# Shaping a nanobody against a FeoA family protein

A proline, set beside a leucine in a short helix, marks this site on a FeoA family protein from Halanaerobium. The binder is a nanobody of 116 residues. Every structure here is computed, and every verdict on binding comes from those models rather than from measurement.

Target sequence: MQLQKKLSLKNIPENSEAEILYVPEHSLLAPLGLRKGKKIKILSSQAWNGPLVVEIEGRQIALAKDIAKDILVRHEVLTHAAI

Starting nanobody: QVQLQESGGGLVQAGGSLRLSCAASGNISSIDTMGWYRQAPGKEREFVAGIAGTNTDYADSVKGRFTISRDNAKNTVYLQMNSLKPEDTAVYYCAALSLARGKQYWGQGTQVTVSS

Modelled complex:
Amino acid sequence: MQLQKKLSLKNIPENSEAEILYVPEHSLLAPLGLRKGKKIKILSSQAWNGPLVVEIEGRQIALAKDIAKDILVRHEVLTHAAI
Amino acid sequence: QVQLQESGGGLVQAGGSLRLSCAASGNISSIDTMGWYRQAPGKEREFVAGIAGTNTDYADSVKGRFTISRDNAKNTVYLQMNSLKPEDTAVYYCAALSLARGKQYWGQGTQVTVSS
């Protein structure tokens, strides 16, 4: 059985994949595909607290870290870079 | 800045219908999703419906009775409320979310009252 960590999406490293476990009660996120069970890839993360660029369902989305901090994900330790 | 202006609230008998409108103006190019929340007296504000592009989502309590839609040319979202119940009585708020800015914007609210 693979060990997995529950982490804030804000803290997931660049070029990592994760599965969404929890989305806050900002239900306006749901029509965008930010839902429990969806896979998400972090394409870039800026050190100065700028937005994350993520990929979900083949689309690239800029996502403020203030929103990302409240999204919980399962980060798979065996992440493989696809770039 | 984003301004949201609701209209269409009012008093209606149970079983009746109302249509709410919300026009968005200002720096709206970064808005990803728009939708509706409601707050009944003594209760927390709750999600009702949201729309992003053609994708919609509804609270279970309104599915099949309420329909959200958008007129992209007018930057306006609508909430068609059918088969209204006294339990739908609340202040209805338009909301808009910008993912990039991490901000959710709110309208001033419009009262919907459903009498039995």

Numbering is sequential along each chain, not by an antibody scheme. Each round mutates the template, meaning the best design so far, and is judged against it.

## Round 1: A to S at position 100

The binder's A100, in CDR3, only grazes target A62 and A64. Is a serine variant worth synthesizing for tighter binding?

Prediction: Probably not; binding looks unchanged. S100 brushes the same residues and target P51. Elsewhere, binder F47 reaches target H26 and binder L99 reaches target I67, to no evident benefit. The hydroxyl seems to find little to do, and the template stays.

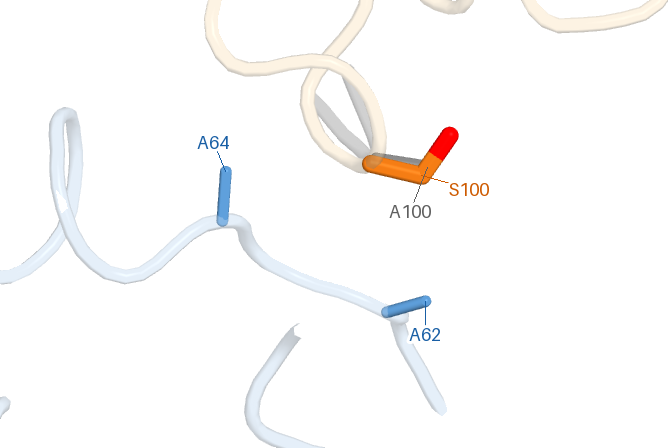
A to S at position 100 near target A62 and A64, with the old side chain gray, the new one orange and target residues blue. Here and below, any dashes link polar atoms that lie close in one sampled model; a bond that most other predictions lack is treated as absent in the text.

## Round 2: D to E at position 32 and L to Y at position 99

Binder D32, in CDR1, rests against target L32. Binder L99, in CDR3, touches target L32 and L63 and forms a backbone-to-backbone hydrogen bond with A64. Are these mutations likely to reinforce the interaction?

Prediction: No, they likely undermine it severely. No reliable bound arrangement emerges. Tyrosine may be too bulky for this patch, but the longer acid could also be responsible. Neither is kept.

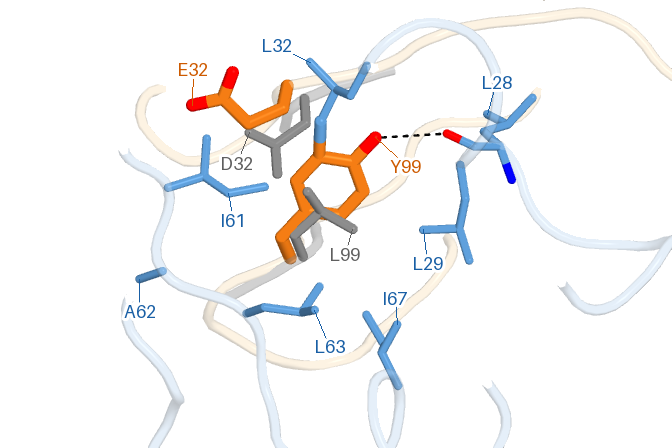
D to E at position 32 and L to Y at position 99, with target L32, L63 and their neighbors.

## Round 3: L to V at position 99

Here the binder's L99, lying against target L32 and L63, changes alone. Is the valine variant worth pursuing?

Prediction: Yes, it is expected to bind better. V99 keeps both contacts and the backbone bond to target A64, so the contacts do not explain the gain. A shorter, beta-branched side chain may fit more comfortably or favor an extended backbone. V99 joins the template.

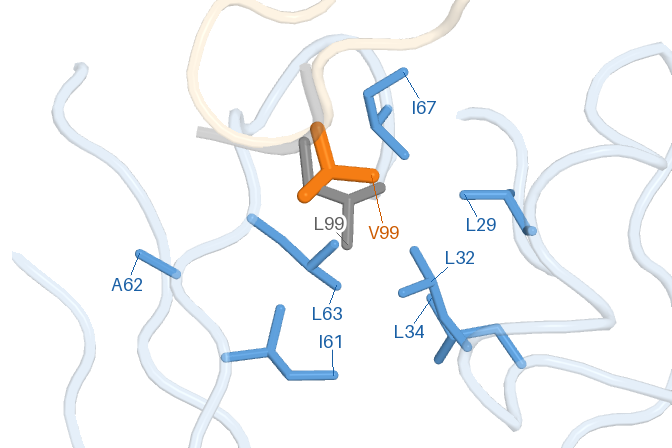
L to V at position 99, with target L32, L63 and surrounding residues.

## Round 4: V to D at position 99

Binder V99 meets the nonpolar side chains of target L32 and L63. True or false: aspartate here makes a weaker binder.

Prediction: True, modelled binding weakens, and the nanobody has no dependable placement. Aspartate is close to valine in size, but burying its charge among leucines probably costs too much. V99 stays.

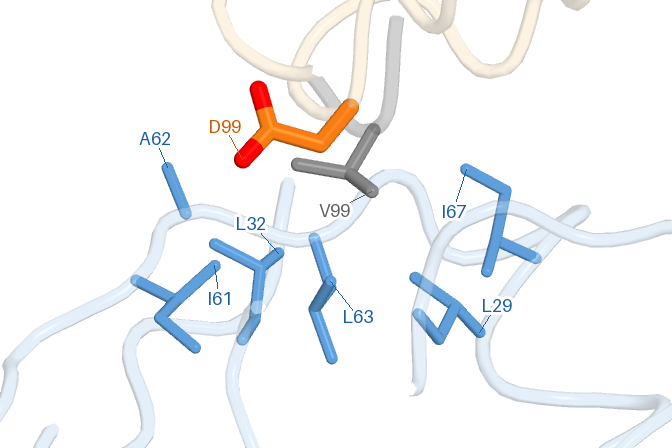
V to D at position 99, with target L32, L63, I67 and nearby residues.

## Round 5: A to G at position 100

Binder A100 makes only glancing contact with target A62 and A64. Could removing its methyl group boost binding?

Prediction: No, binding likely stays level. G100 forms a backbone-to-backbone hydrogen bond with target A62, but glycine's added flexibility may offset it. The template keeps alanine.

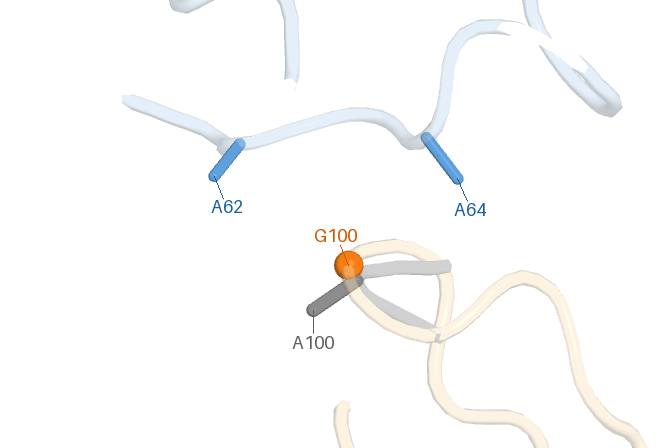
A to G at position 100, beside target A62 and A64.

## Round 6: A to S at position 52

Binder A52, in CDR2, sits against P31 and L32 of the target helix. Does serine favor binding or disfavor it?

Prediction: Neither, it seems. S52 touches the same residues and gains no hydrogen bond to the target. There is apparently room for a hydroxyl but no reward for it. The template is unchanged.

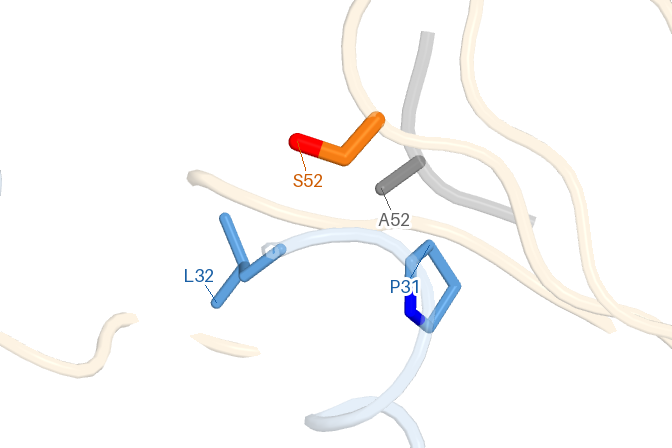
A to S at position 52, with target P31 and L32.

## Round 7: L to F at position 97

Binder L97, in CDR3, nestles against L28 and L29 of a target loop. Is the phenylalanine variant worth making for a tighter grip?

Prediction: No, it probably binds far worse. The model cannot place it with confidence. Both side chains are hydrophobic, so shape is the likely trouble: a rigid ring may not fit where a branched chain does. L97 remains.

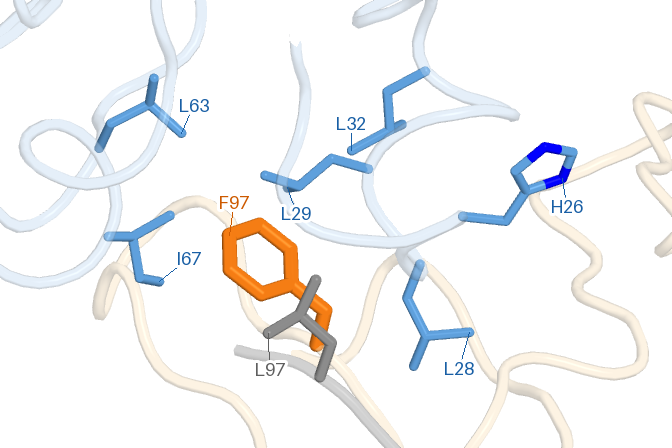
L to F at position 97, with target L28, L29 and their neighbors.

## Round 8: A to I at position 96

Binder A96, in CDR3, has only marginal contact with target L28. Is isoleucine likely to strengthen the interaction?

Prediction: No, it is likely left as is. I96 still only skims target L28, so its extra bulk seems to miss the interface. Alanine stays.

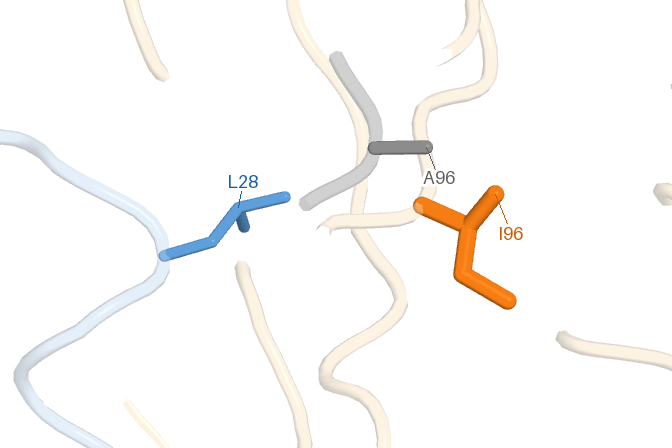
A to I at position 96, with target L28.

## Round 9: A to D at position 95 and G to L at position 102

In the binder's CDR3, A95 brushes target L28, while G102 brushes target A64 and I67. Is this pair worth pursuing?

Prediction: No, it is expected to bind much worse, and no trustworthy complex forms. Aspartate could bring charge into a nonpolar spot, or leucine could strain a loop that needs glycine. The effects cannot be separated, and both mutations are dropped.

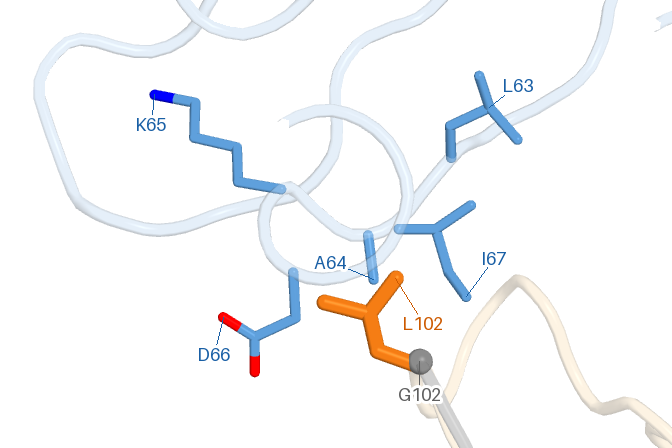
G to L at position 102, with the variant laid onto the earlier design's pose near target A64 and I67.

## Round 10: T to V at position 33

Binder T33, in CDR1, hydrogen-bonds to the backbone of target L28 and lies against L28 and P31. True or false: valine makes a weaker binder.

Prediction: False, modelled binding becomes stronger. V33 gives up the hydrogen bond but adds target L32 to its contacts. Binder Y37, in the framework, now touches target H26 and hydrogen-bonds to its backbone. Valine has threonine's shape with a methyl replacing the hydroxyl, which probably suits these nonpolar neighbors. V33 enters the template.

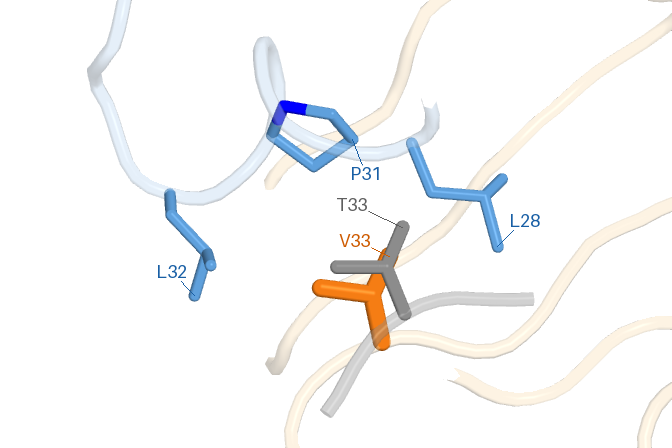
T to V at position 33, among target L28, P31 and L32.

## Round 11: D to W at position 57 and V to L at position 99

Binder D57, in CDR2, contacts target A30 and P31 and, in this template, forms a salt bridge with R35. Binder V99 touches target L32, L63 and I67 and bonds to the A64 backbone. Could these mutations boost binding?

Prediction: No, they likely reduce it sharply. W57 lies against target A30, P31 and R35 but cannot form the salt bridge. L99 keeps target L32 and the backbone bond while losing L63 and I67. Binder N55 also loses its hydrogen bond and packing with target P31. Leucine already trailed valine in round 3, so tryptophan cannot take all the blame. The template stands.

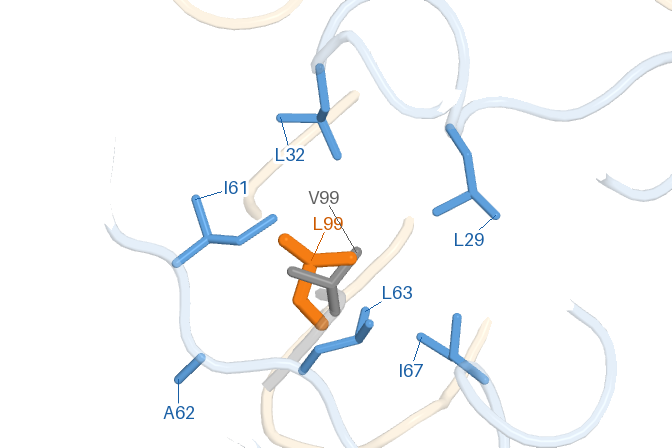
V to L at position 99, with target L32, L63, I67 and adjacent residues.

## Round 12: A to S at position 52 and S to N at position 98

Binder A52 contacts target P31 and L32, and binder S98, in CDR3, just reaches target I67. Does the pair favor binding or disfavor it?

Prediction: It favors binding in the model. S52 keeps only target P31, and N98 has no lasting target contact, so the contacts offer no explanation. Serine alone was neutral in round 6, which hints that asparagine helps, perhaps by shaping CDR3. However, that template differed, and N98 is never tried alone. Both are carried forward.

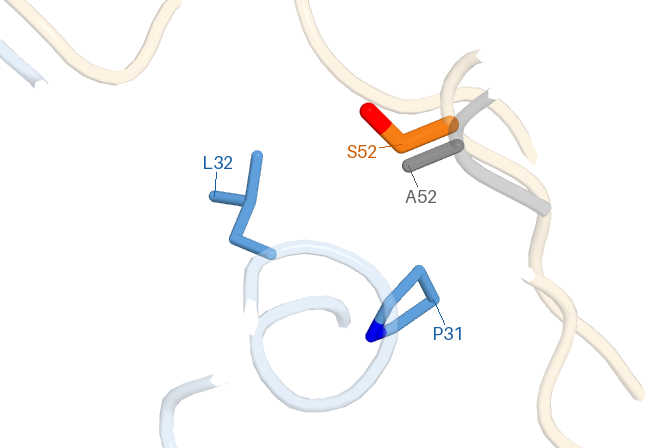
A to S at position 52, next to target P31 and L32.

## Round 13: A to L at position 96

Binder A96 still only grazes target L28. Is a leucine variant worth synthesizing?

Prediction: Yes, it likely binds more tightly. L96 itself hardly meets the target, but binder I31 gains target L32 and I61, and binder L97 gains target I67. Binder A100 loses the packing and backbone bond it had acquired with target A62. Leucine may act indirectly, by repositioning the binding loops. Isoleucine's neutral result could reflect its different branching or the earlier template. L96 is kept.

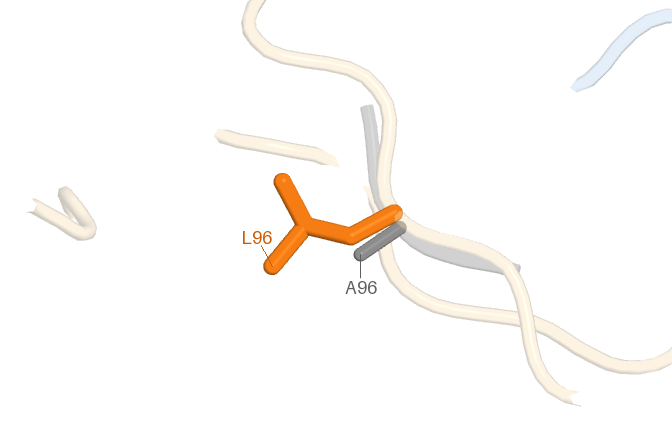
A to L at position 96, with no target residue close enough to be drawn.

## Round 14: Q to G at position 104

Binder Q104, in CDR3, now touches target L28 only lightly. Is glycine likely to reinforce the interaction?

Prediction: No, it likely undermines it badly. G104 makes no steady contact, and binder I31 slips off target L32. The drop seems too large for so faint a contact, suggesting that glutamine supports the loop's shape. Q104 stays.

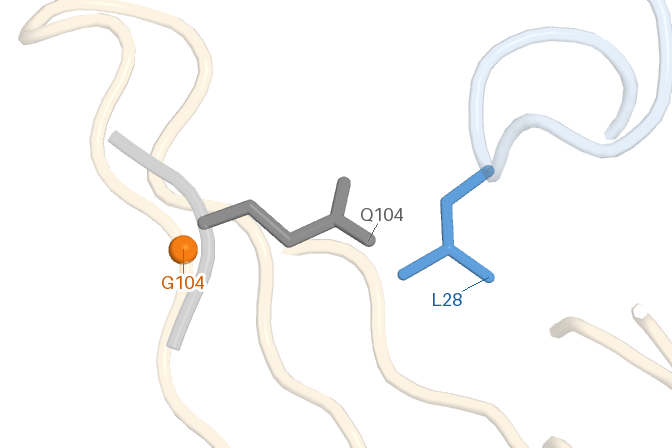
Q to G at position 104, with target L28.

## Round 15: D to K at position 57 and A to S at position 100

Binder D57 rests on target A30 and P31, while binder A100 skims target P51, A62 and A64. Is this variant worth pursuing?

Prediction: No, it is expected to bind far worse. K57 keeps the same contacts and S100 settles against target A62, but the backbone of binder T56 loses its hydrogen bond to target R35. Serine was neutral in round 1, on an earlier template, so suspicion falls on lysine, whose positive charge may repel that arginine. Neither is adopted.

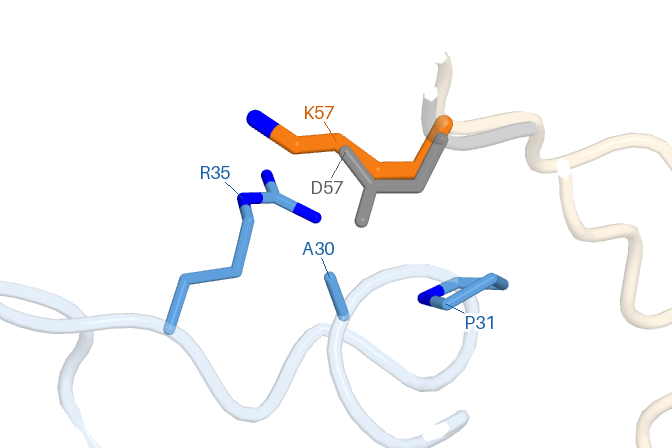
D to K at position 57, with target A30, P31 and R35.

## Round 16: V to S at position 33

Binder V33 sits among target L28, P31 and L32. True or false: serine makes a weaker binder.

Prediction: True, modelled binding becomes much weaker. S33 restores the hydrogen bond to the target L28 backbone but loses P31. Binder Y37 switches its hydrogen bond from target H26 to L28, binder I31 trades target L32 for R59, and binder F47 gains target S27. With valine ahead of both threonine and serine, filling this space with nonpolar atoms appears to matter more than the hydrogen bond. V33 remains.

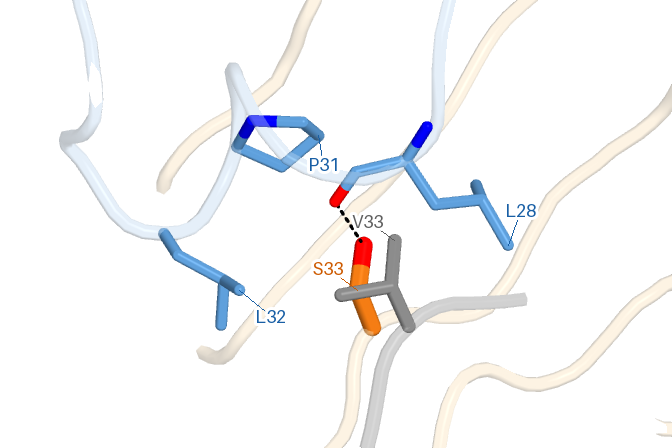
V to S at position 33, with target L28, P31 and L32.

## The overall best design

The best design comes from round 13. It carries T to V at position 33, A to S at position 52, A to L at position 96, S to N at position 98 and L to V at position 99. Its interface is modelled with confidence, and its predicted binding is far better than the starting nanobody's.

Final sequence: QVQLQESGGGLVQAGGSLRLSCAASGNISSIDVMGWYRQAPGKEREFVAGISGTNTDYADSVKGRFTISRDNAKNTVYLQMNSLKPEDTAVYYCALLNVARGKQYWGQGTQVTVSS

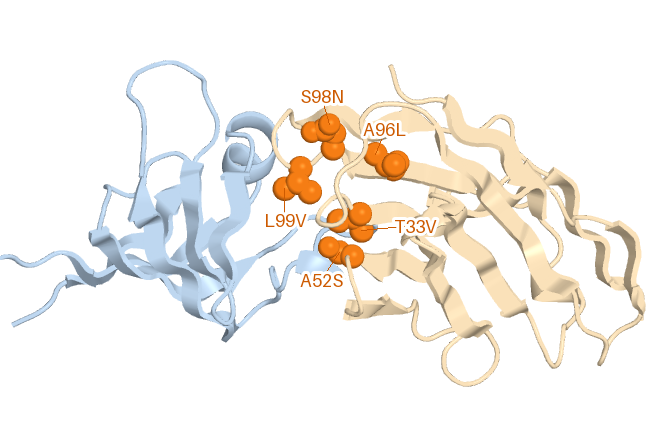
The whole final complex, with the target pale blue, the binder pale orange and side chains that differ from the start as orange spheres.

## What this target wants

The predictions favor compact aliphatic side chains against the target's leucines and proline. Binder V33 covers target L28, P31 and L32, and binder V99 meets target L32 and L63 while bonding to the A64 backbone. Binder L97 spans target L28 and I67, and binder I31 reaches target L32 and I61.

Around that core, the binder's aromatic Y37 and F47 hold target H26 and L28. In CDR2, a small residue at position 52 fits against target P31, N55 bonds to that proline's backbone, and the T56 backbone bonds to target R35. Aspartate looks safest at binder position 57, although its replacements appear only in paired mutations. Binder L96 and Q104 seem to help indirectly, while position 100 tolerates alanine, serine or glycine.

On the binder, the models argue against serine at position 33, phenylalanine at 97, aspartate at 99, glycine at 104 and, less certainly, a positive charge near target R35. They favor a close nonpolar fit, even at the price of a hydrogen bond.